Target, an ABC transporter substrate-binding protein from unclassified Bradyrhizobium (possibly one domain of it): MAALLFNPESAPYGPFYVQAAHQMESRLGLKIAGASVRSGPGIAAAIETAARTGGGLVVLPDGGFFGTHSTMAIALLAQRRVPAIFAVRFYASNGGLMSYGADLTQQFRDGAGYVDRLLRGADISTLPVQFATRFELVINMKTARALGLTVPNRLLLDAELIE

Starting binder, a 70-residue minibinder: MEEFLKRYNEKMDEEGSDSVSAAKKVANELTDETVEEFENGSGSEEEYIEAWLKIEVLQLLVQLQVLKSL

Predicted starting complex, target first:
Amino acid sequence: MAALLFNPESAPYGPFYVQAAHQMESRLGLKIAGASVRSGPGIAAAIETAARTGGGLVVLPDGGFFGTHSTMAIALLAQRRVPAIFAVRFYASNGGLMSYGADLTQQFRDGAGYVDRLLRGADISTLPVQFATRFELVINMKTARALGLTVPNRLLLDAELIE
Amino acid sequence: MEEFLKRYNEKMDEEGSDSVSAAKKVANELTDETVEEFENGSGSEEEYIEAWLKIEVLQLLVQLQVLKSL
Repeated sequence: MAALLFNPESAPYGPFYVQAAHQMESRLGLKIAGASVRSGPGIAAAIETAARTGGGLVVLPDGGFFGTHSTMAIALLAQRRVPAIFAVRFYASNGGLMSYGADLTQQFRDGAGYVDRLLRGADISTLPVQFATRFELVINMKTARALGLTVPNRLLLDAELIE
Repeated sequence: MEEFLKRYNEKMDEEGSDSVSAAKKVANELTDETVEEFENGSGSEEEYIEAWLKIEVLQLLVQLQVLKSL
């Protein structure tokens, strides 16, 4: 079971992610649920639900909503022993379990921010458009130990391990 | 999506492959193709948004495989 956490107001593309993931459920052998949240208490409720169901959490990228609540969310994920994966390395560095996404040098080319500006009428010729083509798995081993997780060896060899 | 699954299944049929490695490899292949497709297109706003979404979904599929492997 994996819940896809997003705020539909700051990440209106979130339902598209949920739809795509549902098409993959049987092939990946993983049940998917969308977790739409609009507040800090909403994030906390989604984490509590994942804890009750024994599931994991995917935190979808957004324009800043999750960052505003990240300290509380990361603490609660650890307290409830909910494994979570983020799109931004910063969260793994700050106590989140792991991240998979573009490296830090590509954060100036935040695609979510560019898409938002385009939808608001910005001309694409005025944006420094560049796609990230390097993605890194980062695992916080201190957090993994705190959650009681045994990280499979193939992930350990393929990931950047931090503490 | 259908292309990701096709290539993922092909990678998983190879000896020594694991689910996360296969997902990452397919995601990288399709990301490169999506970027090339955008660069060869008109460069429109719609093309950029579409390419971005495809790439984001590919990363999501890898994230799900990583989470499942725990």

Proteins of this family capture small molecules and hand them to a membrane transporter. The binder's site on the target was largely nonpolar. Target helices supplied Y13, F16, Y17, A20 and M24; strands supplied L57, V58, I85, M98 and Y100; loops added V129, F131 and F135. Charge was sparse, chiefly R27, R154 and D158.

The binder was a bundle of three helices. Helix 3 made most of the contacts, running from the target's L118 and I124 at its start, past Y13 and Y17, to L28, I85 and M98 near its end. Helix 1 lay near M24 and R27, and helix 2 faced Y100, F131 and L155. All structures and effects described here were computed by modelling and scoring the interface; nothing was measured in the laboratory.

Each candidate was compared with the working design, meaning the best version so far, which at first was the starting binder.

## Candidate 1: W52F

W52, in the first half of helix 3, lay against the target's Y13, G111, A112 and V115. The edit exchanged its large double ring for the smaller ring of phenylalanine.

Predicted binding was unchanged, and the working design kept W52. In the model, F52 still covered G111, A112 and V115 but no longer reached Y13. Nearby, binder L53 and V57 met Y17, while E56 lost its hydrogen bond to that tyrosine. Probably the smaller aromatic ring was still nonpolar enough for most of the same patch.

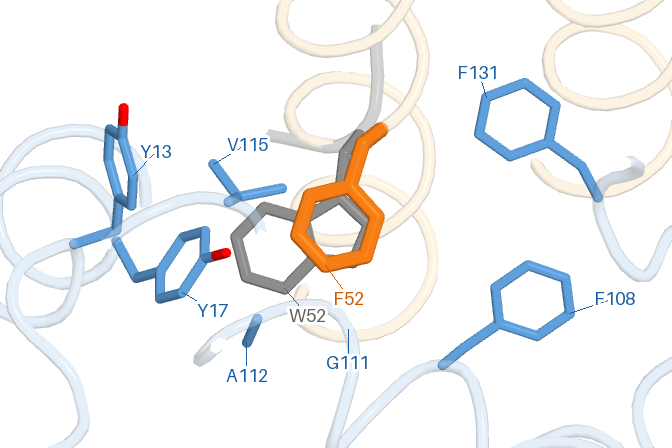
Close-up of W52F, with the old side chain in gray, the new one in orange and target residues including Y13, G111, A112 and V115 in blue. The close-ups each come from a single predicted structure, whose polar contacts are dashed; some don't hold up in repeat predictions, and the text doesn't count them.

## Candidate 2: E45R

E45 sat at the start of helix 3, against the target's L118 and I124 and close to D123, an acid facing an acid. The edit reversed its charge.

The candidate scored level with the working design, which stayed as it was. R45 had only slight contact with L118 and I124, and no salt bridge to D123 appeared. Relief from the repulsion may have been offset by the weaker nonpolar contact.

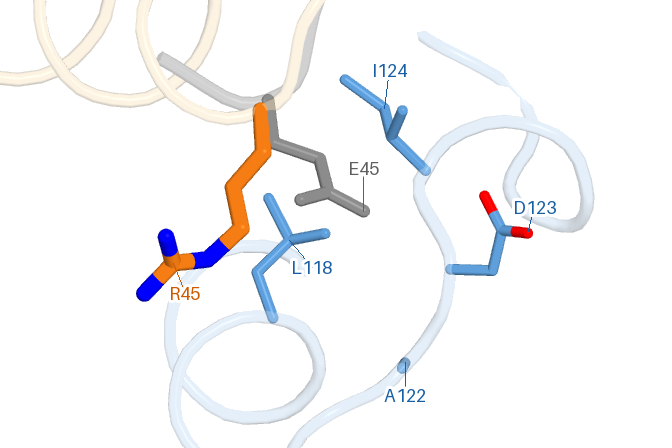
Close-up of E45R, with target residues L118, D123 and I124.

## Candidate 3: I49R

I49, one turn further along helix 3, was buried against the target's V115 and L118. The edit put a long, positively charged arginine there.

This was a better predicted binder, and R49 was carried forward. The contacts do not readily explain the gain: R49 gave up V115 and L118 and only grazed Y13. Elsewhere, M1 reached Q23, and L53 and V57 reached Y17, while the hydrogen bond from E56 to Y17 disappeared.

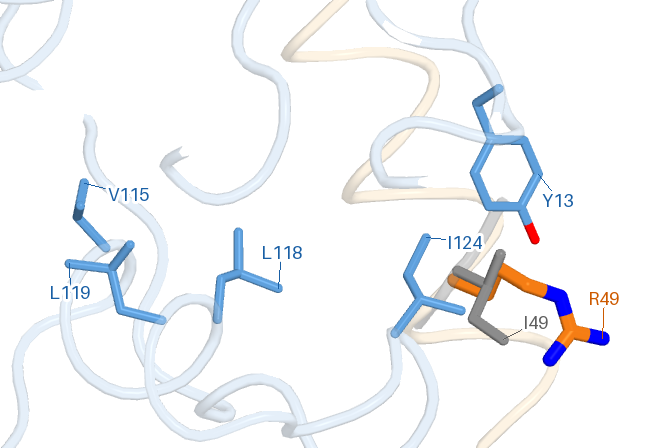
Close-up of I49R, with target residues Y13, V115 and L118.

## Candidate 4: M1T + Q63L

Two edits came together. M1, at the binder's start, touched the target's A20, Q23 and M24. Q63, late in helix 3, lay against I85 and Y100, and its side chain formed a hydrogen bond with the backbone of Y100.

Predicted binding was reduced, so neither edit was kept. T1 now touched F16 alone. L63 gained nonpolar contact with V58 and A87 while keeping I85 and Y100, but it could not make the hydrogen bond. F4 lost M24, D18 lost R154 and T31 lost F135, though L5 and Y8 picked up contacts on the target's first helix. The missing hydrogen bond may have mattered, but the pair cannot be separated.

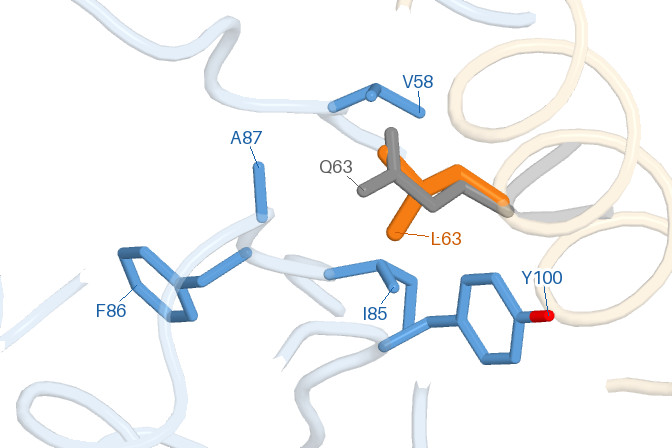
Close-up of Q63L, with target residues V58, I85, A87 and Y100.

## Candidate 5: K24I + L53Q

K24, in helix 2, rested against the target's Y100. L53, in helix 3, met Y13, F16 and Y17. One edit replaced a charged side chain with a nonpolar one; the other did roughly the reverse, putting a polar amide in place of leucine.

The pair scored above the working design, and both edits were carried forward. I24 kept Y100 and also touched D158, while Q53 kept Y13 and F16 but not Y17. S21 gained a hydrogen bond to D158. Isoleucine plausibly suits the ring of Y100 better than lysine does, but the gain belongs to the pair.

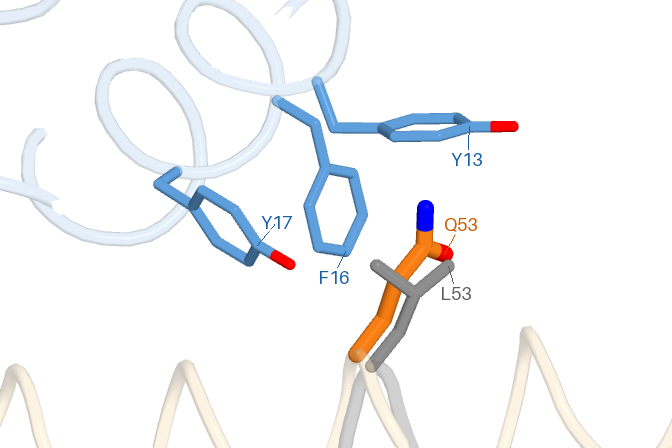
Close-up of L53Q, with target residues Y13, F16 and Y17.

## Candidate 6: Y48F + L64Y

Y48, near the start of helix 3, lay against the target's V129 and F131. L64, much further along, filled a nonpolar spot beside L28 and I32. The first edit removed a hydroxyl group; the second replaced leucine with a much larger tyrosine.

A large predicted loss followed, and the working design was left alone. F48 kept only F131. Y64 made many contacts of its own, touching A2, L30, G56, V58 and I85 and forming hydrogen bonds to the backbones of M1 and G56. Yet the whole binder shifted, and the contacts of S21 and I24 with D158 and of A51 with F131 were lost. Tyrosine's bulk may have forced the shift, though Y48F was present too.

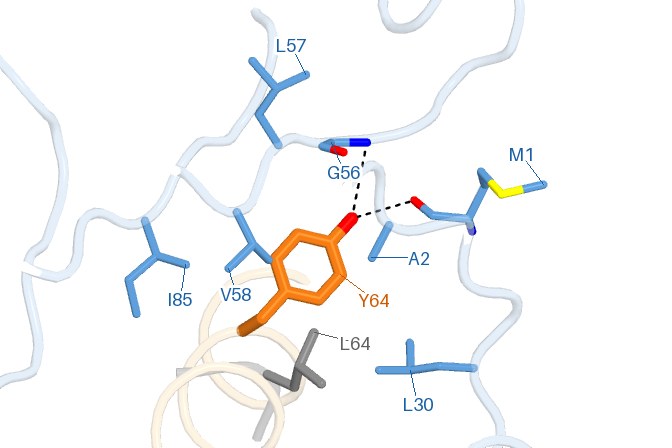
Close-up of L64Y, with target residues M1, A2, L30, G56, V58 and I85.

## Candidate 7: L67K

L67, near the end of helix 3, sat against the target's G56 and P83. This single edit placed a positive charge at the end of a long chain there.

The candidate scored far below the working design, which kept L67. K67 still met G56 but lost P83, and Q63 gained contact with V58. The likely reason is that lysine's charge is poorly suited to such nonpolar surroundings.

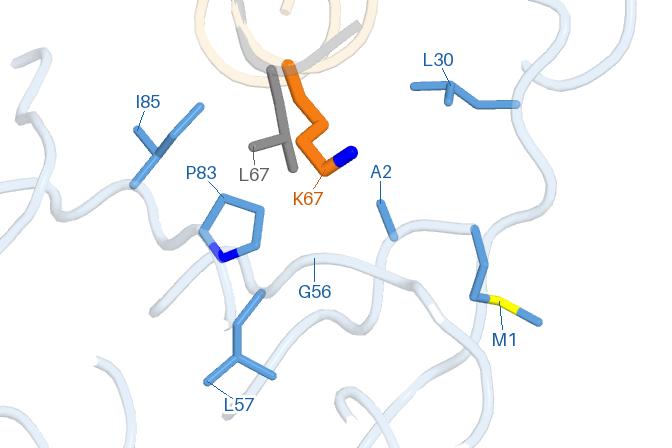
Close-up of L67K, with target residues G56, P83 and I85.

## Candidate 8: D32E + V57I

D32, in helix 2, made only marginal contact with the target's T133. V57, in the middle of helix 3, lay against F16, Y17 and A20. Both edits were conservative: each lengthened the side chain by one carbon and kept its character.

There was no predicted change, and neither edit was adopted. E32 had no lasting contact with the target, and I57 met the same three residues as V57. Similar chemistry in similar places probably accounts for the level result.

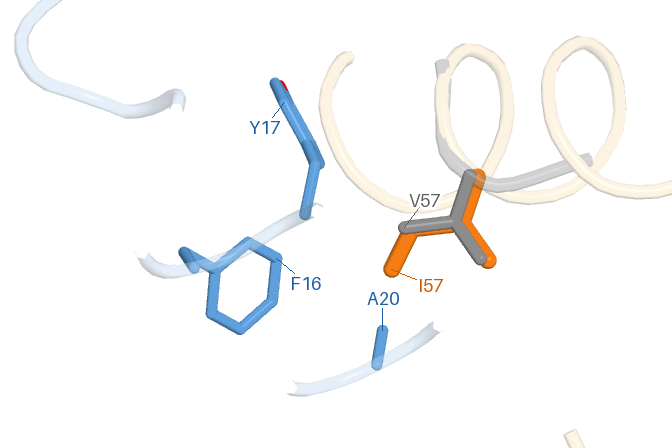
Close-up of V57I, with target residues F16, Y17 and A20.

## Candidate 9: L5M

L5, in helix 1, rested on the target's M24 and R27. The edit exchanged it for methionine, which is also nonpolar but more flexible.

Predicted binding held steady, and L5 stayed in the working design. M5 touched the same two residues. Further away, Y48 gained Y114, the backbone of S69 formed a hydrogen bond to R154, and K68 lost L30. One nonpolar side chain seems to have substituted adequately for the other.

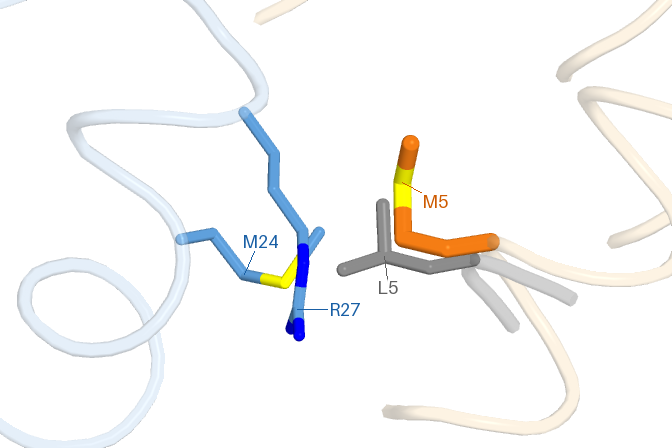
Close-up of L5M, with target residues M24 and R27.

## Candidate 10: R49I

In the working design, R49 now both touched the target's Y13 and formed a hydrogen bond to it. The edit returned the position to isoleucine, its identity in the starting binder, while I24 and Q53 remained.

The result was a far better predicted binder, and I49 was carried forward. Again the local contacts do not show why, since I49 scarcely met Y13. The changes lay in the first part of the binder: M1 moved from M24 to F16, L5 gained A20 and Q23 but lost R27, and D18 lost R154. Because arginine had been favored here earlier, the preference may depend on the rest of the sequence, or the predictions at this position may be uncertain.

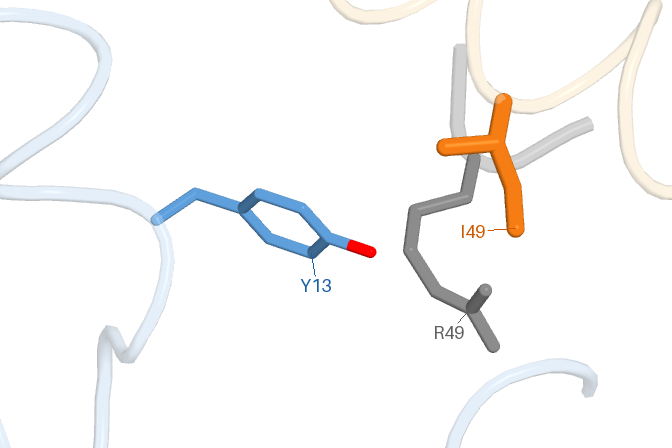
Close-up of R49I, with target residue Y13.

## Candidate 11: Q65E

Q65, on helix 3, had only a light contact with the target's L28. The edit kept the size of the side chain but gave it a negative charge.

Predicted binding was greatly reduced, and Q65 was retained. E65 met L28 just as lightly, so its own contacts do not explain the size of the loss. The visible differences were elsewhere: M1 exchanged F16 for M24, L5 lost A20 and Q23, Y8 gained R27 and D18 gained R154.

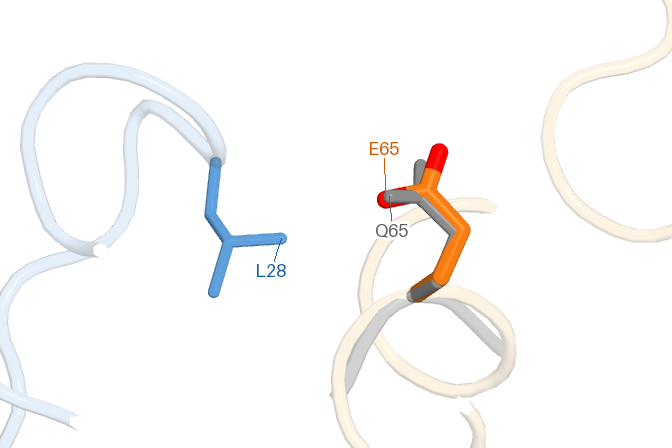
Close-up of Q65E, with target residue L28.

## Candidate 12: S69E

S69 closed helix 3, where its backbone formed a hydrogen bond to the target's R154. The edit offered that arginine an acidic side chain.

This candidate was a much poorer predicted binder, and S69 stayed. The new contacts looked attractive by themselves: E69 formed a salt bridge with R154 and touched L155. But M1 lost F16, L5 exchanged A20 and Q23 for R27, and D18 came close to D158, another acid. V57 did gain F16. The salt bridge was perhaps outweighed by these changes, including the new repulsion between acids.

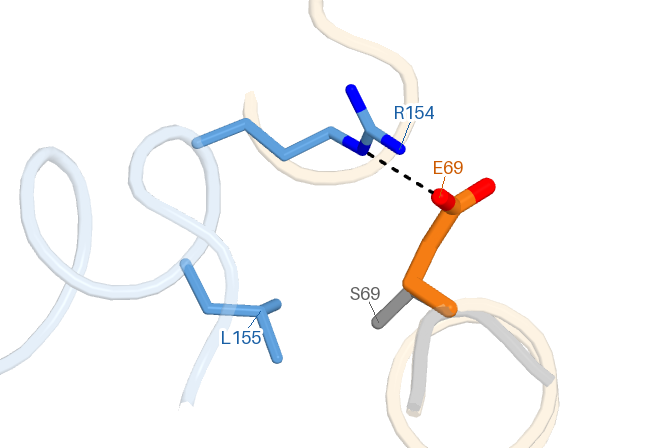
Close-up of S69E, with target residues R154 and L155.

## Candidate 13: V20A + L70H

V20, at the start of helix 2, lay against the target's L155. L70, the binder's final residue, lay against M98. The edits trimmed the first side chain and made the second polar.

The pair scored far below the working design, and neither edit was kept. A20 still met L155, and H70 met both M98 and L149. M1 left F16 for M24, L5 left A20 and Q23 for R27, and D18 gained R154. Less nonpolar surface at both positions may have contributed, but the two effects cannot be told apart.

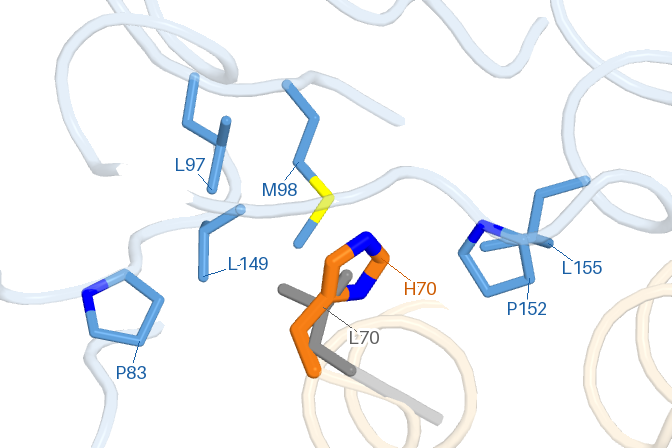
Close-up of L70H, with target residues M98, L149 and L155.

## Candidate 14: W52E

W52 now touched only the target's Y13. The edit was more drastic than the earlier phenylalanine, replacing a large aromatic with a charged acid.

The prediction did not move, and W52 remained. E52 lost Y13 and had only a faint contact with F131. The tryptophan was probably contributing little here, which also fits the level result for W52F.

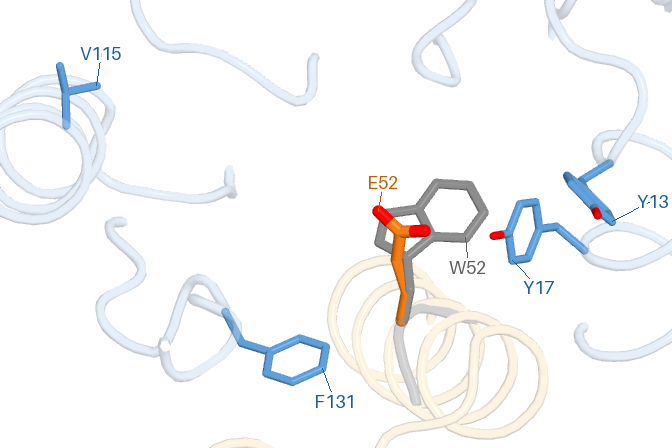
Close-up of W52E, with target residues Y13 and F131.

## Candidate 15: K68W

K68, near the end of helix 3, used its side chain to form a hydrogen bond with the backbone of the target's L28, and also lay against L28 and L30. The edit introduced a bulky aromatic.

A large predicted loss resulted, and K68 was kept. W68 preserved the hydrogen bond and the contact with L30. However, neighboring L67 lost L57 and I85, and the backbone of S21 lost its hydrogen bond to D158. Tryptophan's size may have disturbed the fit around it.

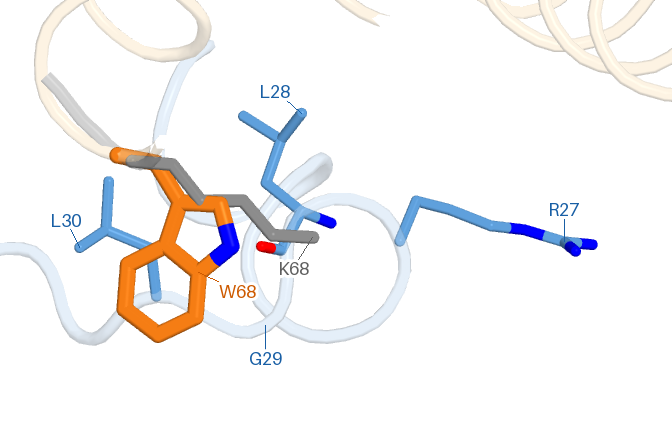
Close-up of K68W, with target residues L28 and L30.

## Candidate 16: L5E + E56W

L5 now lay against the target's A20, Q23 and M24. E56, in helix 3, rested on Y17. The edits put a charge in helix 1 and a large aromatic in helix 3.

Predicted binding fell sharply, and both edits were dropped. E5 met M24 and R27, and W56 met Y13 and Y17. M1 lost F16, Y8 and N9 lost M24, and D18 gained R154 but came close to the acid D158; V57 gained F16. A charge beside nonpolar A20 and M24 is a plausible cause, but W56 cannot be excluded.

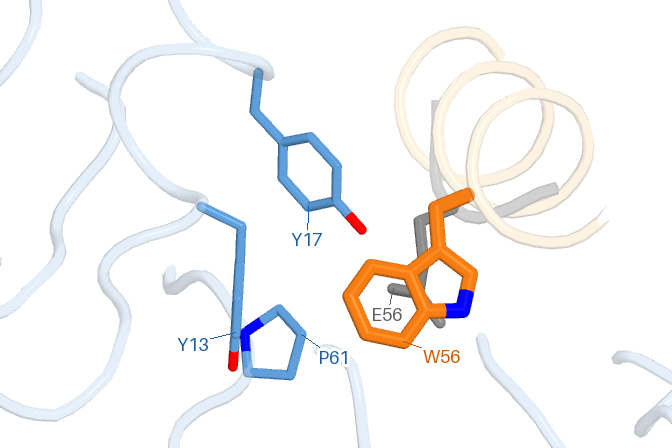
Close-up of E56W, with target residues Y13 and Y17.

## Candidate 17: E2Y

E2, at the start of helix 1, just reached the target's Q23. The edit replaced its acid with an aromatic ring.

The candidate matched the working design, which kept E2. Y2 made the same slight contact with Q23, so the position probably lay too far out for its chemistry to matter much.

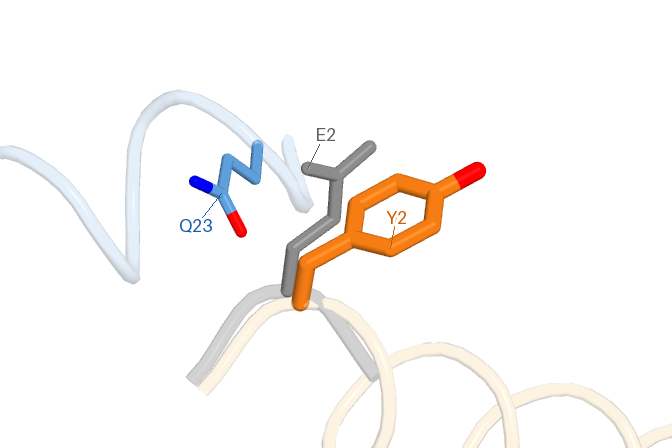
Close-up of E2Y, with target residue Q23.

## Candidate 18: Y48E + L70I

Y48 now touched the target's I124 and F131, and L70 still lay against M98. The edits put an acid in place of the tyrosine and changed the shape, but not the nonpolar character, of the last residue.

Predicted binding was unchanged, and neither edit was adopted. E48 met V129 instead of its former partners, while I70 kept M98 and added L149 and L155. A loss at one position may have been balanced by a gain at the other, but the pair does not show this.

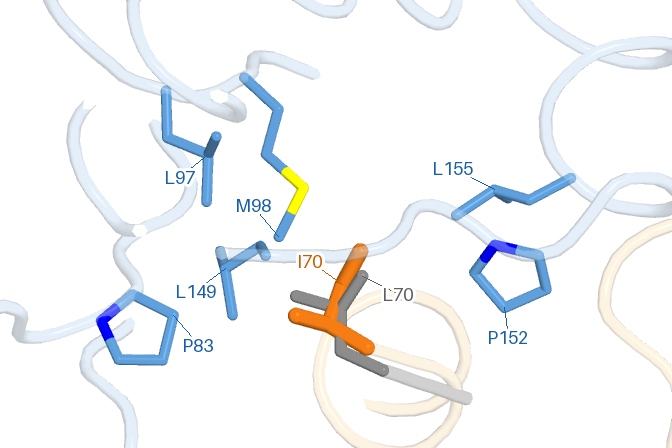
Close-up of L70I, with target residues M98, L149 and L155.

## The final design

The best design overall was the one reached with R49I: MEEFLKRYNEKMDEEGSDSVSAAIKVANELTDETVEEFENGSGSEEEYIEAWQKIEVLQLLVQLQVLKSL

Since position 49 had returned to isoleucine, it differed from the starting binder only by K24I and L53Q. Together, these gave a far better predicted binder than the start, with a confidently modelled interface.

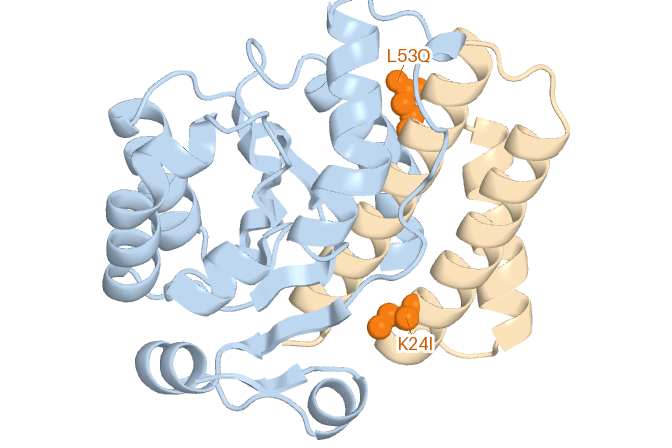
The whole final complex, with the target in pale blue, the binder in pale orange and the side chains that differ from the start as orange spheres.

## What this target wants from a binder

The predictions favor a binder whose third helix lays a nonpolar face along the target's strands. Position 67 is the clearest case: it calls for leucine beside G56 and P83, and lysine should be avoided. Position 64 also seems to want a leucine-sized side chain, though tyrosine was tried there only alongside Y48F.

The end of helix 3 was sensitive as well. The predictions favor an uncharged glutamine at 65, a small serine at 69 and lysine at 68, where its side chain can bond to the backbone of L28. Acids at 65 and 69 and tryptophan at 68 are best avoided, even when the new residue gains a salt bridge or keeps a hydrogen bond. Glutamine at 63, bonded to the backbone of Y100, looks worth keeping, but its replacement was tried only with M1T.

On the other helices, isoleucine at 24 against Y100 and glutamine at 53 near Y13 and F16 are favored as a pair. Position 5 accepted leucine or methionine; glutamate is doubtful, having failed in prediction alongside E56W. Valine at 20 and a nonpolar residue at 70 are reasonable choices, with similar doubt. Positions 2 and 52 tolerated very different side chains, as did 45 in the starting binder, so they offer freedom rather than grip. Position 49 favored isoleucine in the final setting but arginine in an earlier one, and should be retested whenever its surroundings change.